# Side-chain swaps in a nanobody against a DUF493 protein

The target is a DUF493 domain-containing protein from Cytophagales, possibly a single domain of it: MDQSTDSFKEKLDNTHSFPTLYVFKFIVKPDQVNEIEKLFPKHEVTQKSSSGGKYVSTTVKIMAASSQEIIDHYQEAAKIEGIISL

The starting nanobody, numbered sequentially along its chain, is: QVQLVESGGGLVQPGGSLRLSCAASGSTSSPDVMGWYRQAPGKQRELVAHIIIIGFPVYADSVKGRFTISRDNAKNTVYLQMNSLKPEDTAVYYCNEIRERPIGPGSPIVEITISWGQGTQVTVSS

The predicted pose of the binder on its target:
Amino acid sequence: MDQSTDSFKEKLDNTHSFPTLYVFKFIVKPDQVNEIEKLFPKHEVTQKSSSGGKYVSTTVKIMAASSQEIIDHYQEAAKIEGIISL
Amino acid sequence: QVQLVESGGGLVQPGGSLRLSCAASGSTSSPDVMGWYRQAPGKQRELVAHIIIIGFPVYADSVKGRFTISRDNAKNTVYLQMNSLKPEDTAVYYCNEIRERPIGPGSPIVEITISWGQGTQVTVSS
Repeated sequence: MDQSTDSFKEKLDNTHSFPTLYVFKFIVKPDQVNEIEKLFPKHEVTQKSSSGGKYVSTTVKIMAASSQEIIDHYQEAAKIEGIISL
Repeated sequence: QVQLVESGGGLVQPGGSLRLSCAASGSTSSPDVMGWYRQAPGKQRELVAHIIIIGFPVYADSVKGRFTISRDNAKNTVYLQMNSLKPEDTAVYYCNEIRERPIGPGSPIVEITISWGQGTQVTVSS
């Protein structure tokens, strides 16, 4: 079955050897940083503010065991209203 | 300065298909995110889909399974394949891109730039 995430999974499998360090970056509103922290409870979430203070750029580094783990994190993050995955 | 040009809109019957394209010019680097939004008369602009530089797509619930977003990073172009179109899909479709850049090494501040195209009309009518 052909799905858009299957193409993304194939690209991840072709460009990475697992386990691998993977860097997530998400742009959220300041009051949403805790939602990112809840998605990654065992990892440090580092933050940078946008120049106007309207957004926070959050960075999370994980040792990803598989491409599916990466995809699962993106899918959970996409449930956050207004999130921008980078 | 980045310029975004949408194409591929038009008039189509319900159940039909359209493919939208949007090319970004004015920068040599690929944007972090490219996406499609739509605005129907009297409604707020809403996300349709966006896709990050490494290819992970996100869709609005209303279009999942019918629309497919993709991007060609070499051409700085984003596409939206729109299948099984419904009258409710009638709107002006806007392309955008998002870039994040650090202000300087070690800075706690980033610059976020959002650029928009002028829009392309999609009309689904019998």

All structures and binding outcomes described here are computer predictions, not measurements.

## CDR3 and the target's strands

The first variant carries E100N. In the starting design, CDR3 residue E100 forms a salt bridge with target K25, hydrogen bonds to target S57 and rests against target L86. Predicted binding is reduced. N100 touches target I27 and L86 but makes neither polar contact, probably because asparagine is shorter and has no charge to pair with the lysine. E100 stays.

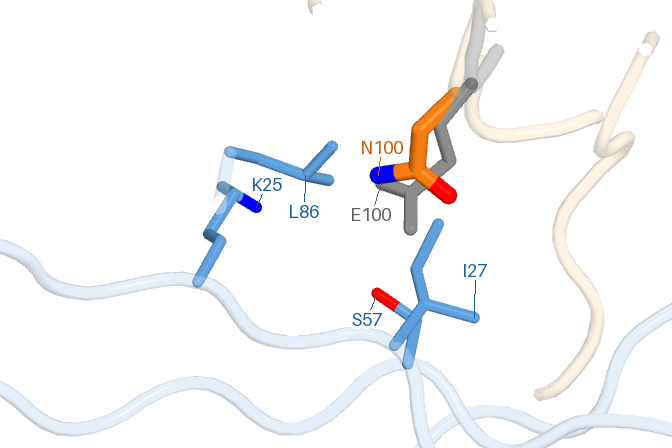
E100N beside target K25, I27, S57 and L86, with the old side chain in gray, the new one in orange and the target's residues in blue. Dashes in these pictures mark polar contacts in a single prediction; the text follows the consensus of the predictions, so the two can differ.

Further along CDR3, E111R replaces a glutamate that hydrogen bonds to target S51. Predicted binding is essentially unchanged. The arginine only grazes S51, so neither that bond nor the negative charge seems to matter much. The swap is not kept.

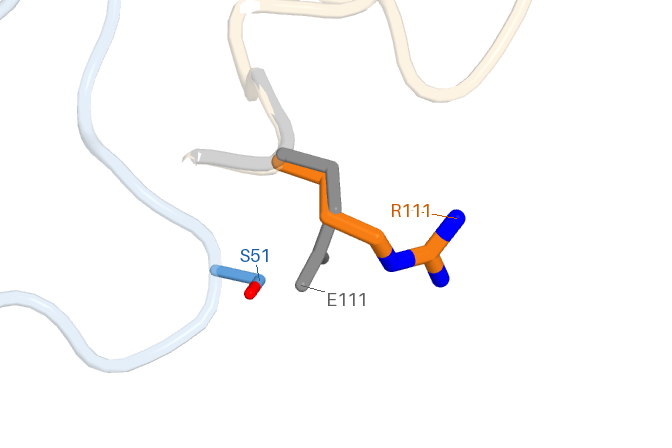
E111R next to target S51.

V110L lengthens a binder residue that lies against target K48 and pairs its backbone with target S49 and S51. The swap is predicted to diminish binding sharply. L110 keeps those contacts and binder I103 reaches S51, but binder P108 loses its backbone hydrogen bond to S49. The larger side chain may disturb how the loop lines up with the target strand.

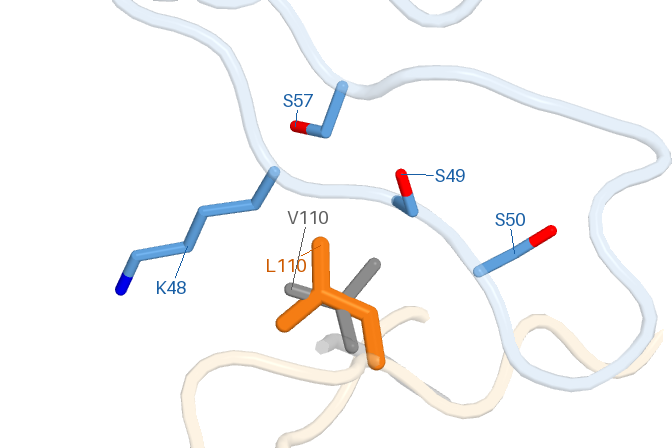
V110L with target K48, S49, S50 and S57.

V110N puts a polar amide at the same site, beside target K48. It is expected to reduce affinity. The position's contacts persist, and binder V33 and I109 gain contacts with target I84 and S50, respectively, so the contacts do not explain the decline. The starting nanobody remains the best design so far.

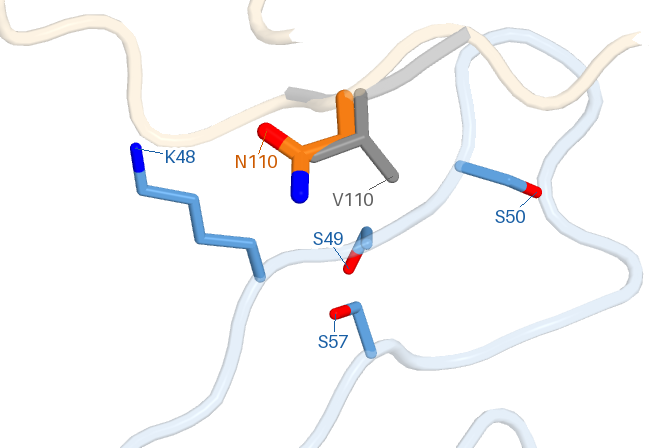
V110N among target K48, S49, S50 and S57.

## CDR2, the helices and the target's C-terminus

Y59S removes a CDR2 ring that only brushes target S4. The variant is computed to be about neutral. S59 has no lasting contact with the target, which suggests that the tyrosine contributes little in this design. Y59 is retained.

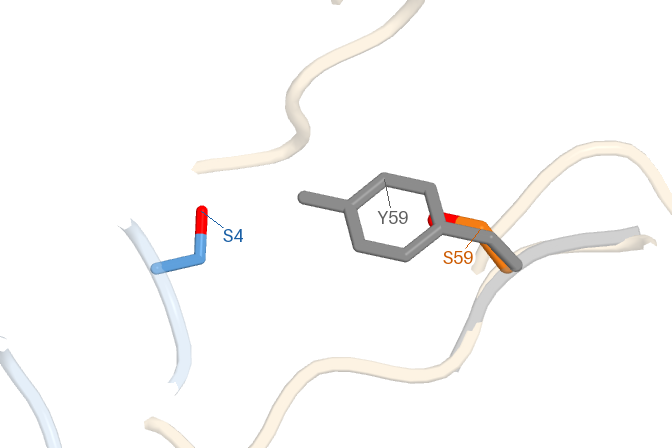
Y59S near target S4.

G55Y adds a ring to CDR2 where the glycine makes only glancing contact with target F8. This is computed to be unfavorable. The new tyrosine does lie against target K11, but the loop may need glycine's backbone freedom more than an extra contact. G55 stays.

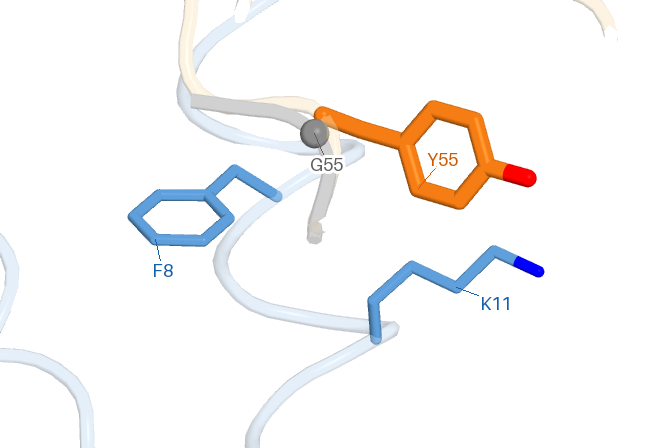
G55Y alongside target F8 and K11.

The next variant combines I52T in CDR2 with I98W in CDR3. Binder I52 sits against target Y74, S85 and L86, while I98 touches target I84. Predicted binding is improved. T52 gives up Y74 but keeps S85 and L86, and W98 spans target I27, Y55 and I84. Elsewhere, binder V33 meets target I84, I114 meets target Y55, and the backbone of I54 hydrogen bonds to target K11. The broad indole plausibly covers hydrophobic surface that isoleucine cannot reach, although the two swaps cannot be credited separately. Both enter the best design so far.

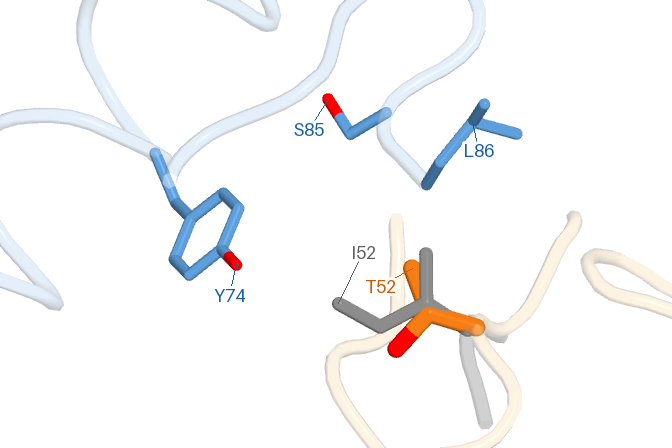
I52T with target Y74, S85 and L86.

T52D then places a negative charge where the threonine contacts target S85 and L86. It is expected to reduce affinity greatly. D52 touches only L86, and binder I54 loses its bond to target K11, though binder H50 gains one to the backbone of target I83. A carboxylate is costly to shield from water beside a leucine, and since L86 ends the target chain, its terminal carboxylate may add repulsion. T52 is kept.

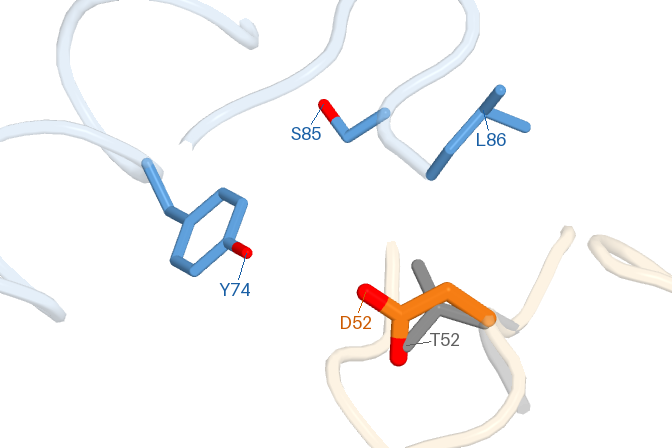
T52D beside target Y74, S85 and L86.

## CDR1 and the neighboring loops

In CDR1, V33T alters a valine nestled against target I84 and L86. The swap is predicted to boost binding. T33 still touches I84 and, in place of the L86 contact, hydrogen bonds to the backbone of target S85. Threonine has nearly the shape of valine, so it probably fits the same space while giving that backbone a polar partner. The best design so far now carries T33, T52 and W98.

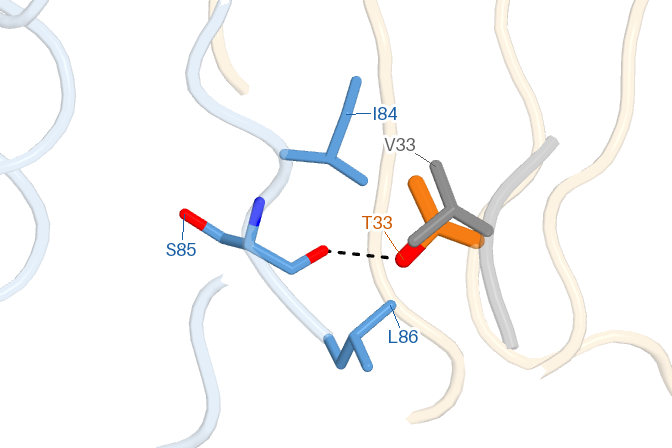
V33T with target I84, S85 and L86.

T33G is paired with the CDR2 swap V58D. Binder T33 holds target I84 and the S85 backbone, and V58 rests on target A78 in a helix. The pair is computed to be strongly unfavorable. No reliable bound arrangement emerges, so new contacts cannot be assigned. Losing the threonine's hydrogen bond or setting a charge against a nonpolar spot could each be responsible, and both swaps are dropped.

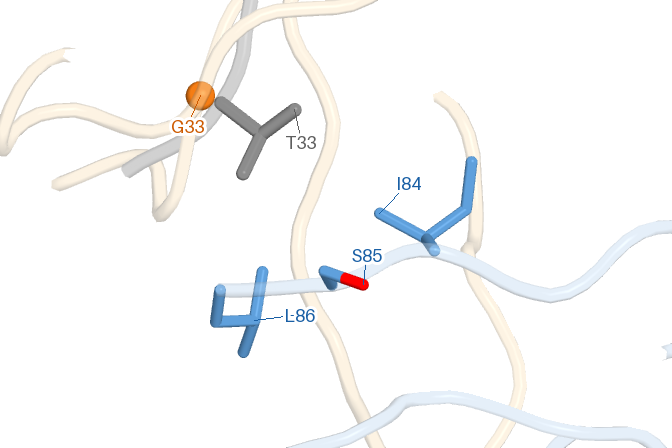
T33G near target I84, S85 and L86, with the variant superimposed on the earlier design's bound position.

Another variant joins D32E in CDR1 with G104P in CDR3. Binder D32 just skims target L86, and G104 makes no consistent contact with the target. Predicted binding is reduced. E32 and P104 engage the target no more than their predecessors, while the bond from binder I54 to target K11 disappears. An indirect change in loop shape is possible, perhaps from the rigid proline, but neither swap is tested alone. Neither is kept.

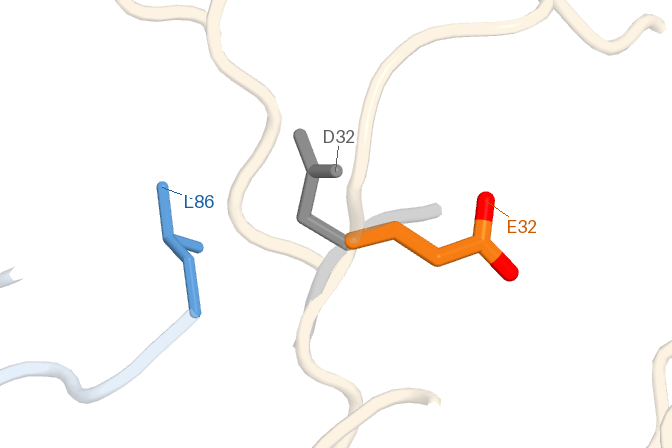
D32E next to target L86.

I54G strips the side chain from a CDR2 residue that leans on target F8 and hydrogen bonds through its backbone to target K11. It is expected to enhance affinity. G54 only grazes those two residues, while binder D32 settles against target L86. Contacts alone hardly account for the gain, but less bulk or more flexibility may let the loops seat more comfortably. G54 joins the best design so far.

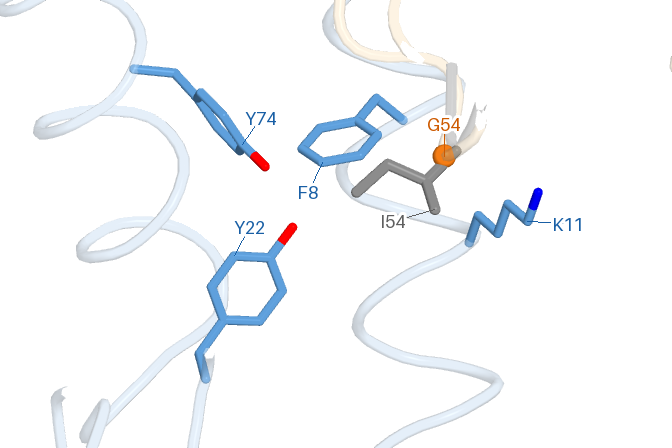
I54G among target F8, K11, Y22 and Y74.

## Side-chain size across the three CDRs

G55Y is now combined with W98F. Binder G55 lightly touches target S4 and F8, and W98 covers target I27, Y55 and I84. The combination is predicted to diminish binding severely. The binder's new tyrosine again meets target K11, but F98 reaches only I84. Binder Y59 also loses a hydrogen bond it has formed with target S4, and I109 loses contact with target S49. G55Y was unfavorable alone in an earlier background, and the smaller ring at 98 covers less surface, so both may contribute. Neither is adopted.

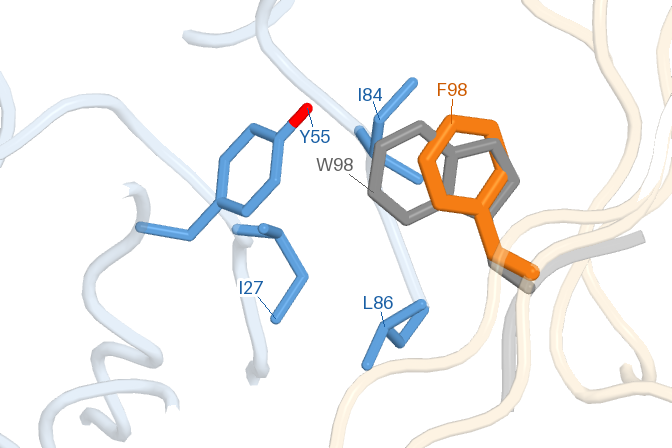
W98F with target I27, Y55, I84 and L86.

D32P is tried together with V110N. Binder D32 lies against target L86, while V110 contacts target K48 and pairs with the backbone of S49 and S51. Predicted binding is greatly reduced. P32 makes only faint contact with L86, N110 lacks the backbone bond to S51, and binder I109 comes away from S49. Weaker strand pairing would fit the earlier result for V110N, though the proline's share is unknown. Both swaps are set aside.

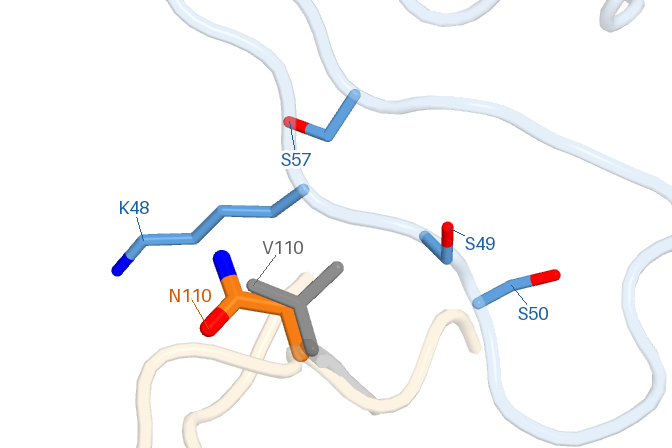
V110N beside target K48, S49, S50 and S57.

T33I substitutes a larger, nonpolar side chain for the binder threonine that touches target I84 and bonds to the S85 backbone. It is computed to be highly unfavorable. I33 retains the I84 contact but not the hydrogen bond, and binder Y59 loses its bond to target S4. Together with V33T, this suggests that the site favors a compact residue with a hydroxyl. T33 stays.

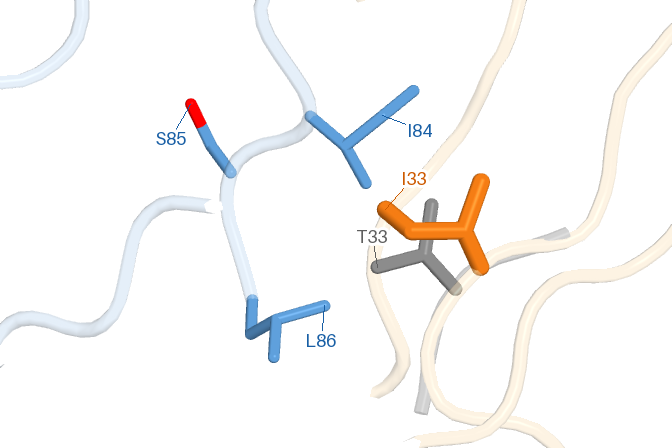
T33I alongside target I84, S85 and L86.

G54W installs the largest side chain where the binder's glycine skims target F8 and K11. The swap is expected to reduce affinity. W54 does press against F8, as isoleucine did, yet both fare worse than glycine. Bulk here apparently costs more than that contact returns, and G54 remains.

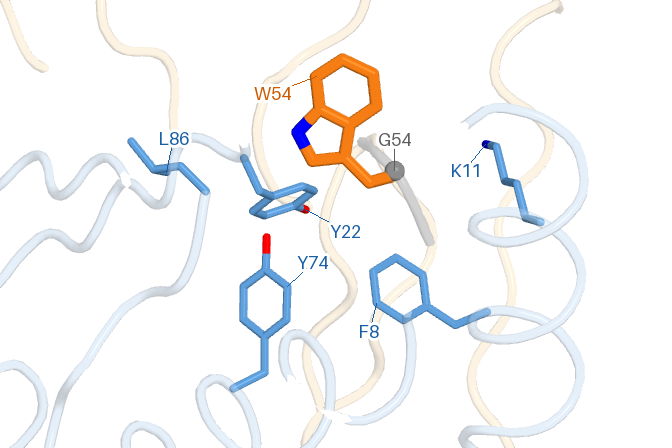
G54W with target F8, K11, Y22, Y74 and L86.

W98F is then made alone, shrinking the binder ring that bridges target I27, Y55 and I84. Predicted binding is sharply reduced. The model finds no dependable way to seat this variant on the target, so its contacts are unknown. Because nothing else changes, the result points to tryptophan as important in this design, probably for its reach across the patch. W98 is retained.

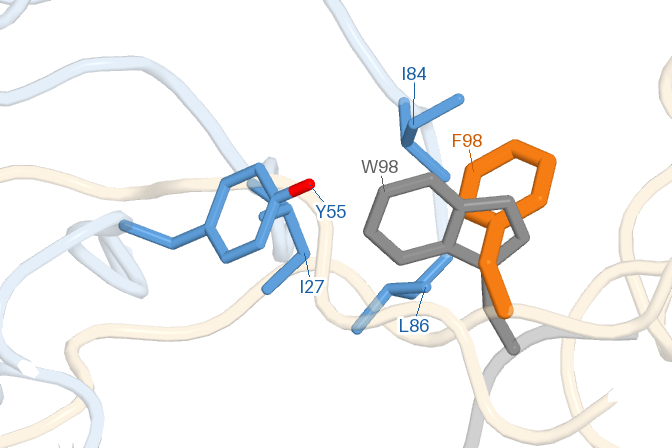
W98F near target I27, Y55, I84 and L86, with the variant overlaid on the earlier design's bound position.

V110S puts a small polar residue in place of the binder valine that touches target K48 and pairs with S49 and S51. Predicted binding is about unchanged. S110 keeps the K48 contact and the S49 backbone bond but not the S51 bond, and binder E100 gains close contact with target S57. Since serine is tolerated, whereas leucine and asparagine were not in the starting design, small size may matter more here than hydrophobicity. V110 is left in place.

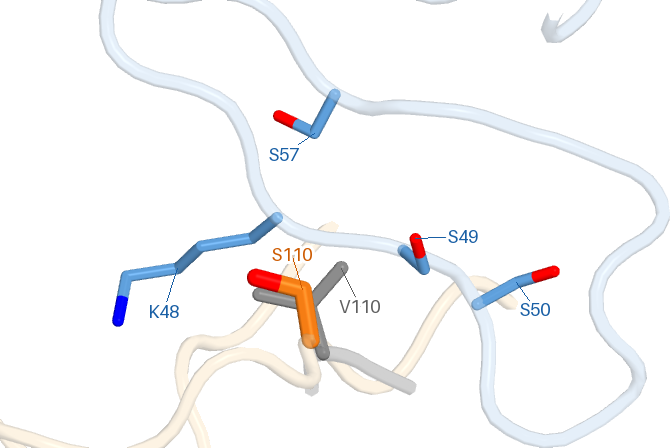
V110S with target K48, S49, S50 and S57.

## What the target wants from a binder

The best design overall carries V33T, I52T, I54G and I98W. Its predicted binding is greatly improved over the start, and its interface is modelled with confidence. Its sequence is: QVQLVESGGGLVQPGGSLRLSCAASGSTSSPDTMGWYRQAPGKQRELVAHITIGGFPVYADSVKGRFTISRDNAKNTVYLQMNSLKPEDTAVYYCNEWRERPIGPGSPIVEITISWGQGTQVTVSS

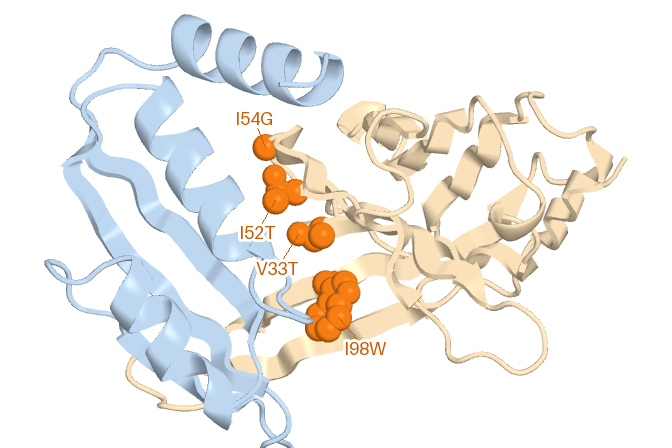
The whole final complex, with the target in pale blue, the binder in pale orange and the side chains that differ from the start as orange spheres.

On the target's strands, the predictions favor a CDR3 with tryptophan at 98 to span target I27, Y55 and I84, and glutamate at 100 to pair with target K25 and S57. The binder's backbone at 108 and 110 bonds to target S49, and at 110 also to S51, with a small residue, valine or serine, preferred at 110. Binder I112 and I114 add nonpolar contacts with target Y55, though neither was varied.

At the target's C-terminus, the predictions favor compact, uncharged side chains: threonine at binder position 33 to bond with the S85 backbone, and threonine rather than aspartate at 52. Toward the helices, they favor glycine at binder positions 54 and 55. Nearby, binder F56 lies against target F8, Y74 and Q75 and V58 against target A78, though neither was tested alone. Positions 59 and 111 appear tolerant in the starting design.

The changes predicted to be unfavorable are bulk at binder positions 33, 54, 55 and 110, a negative charge at 52, a smaller ring at 98 and a short, neutral replacement for E100. A new contact with the target is not enough in itself, since several variants gain one and still lose predicted affinity.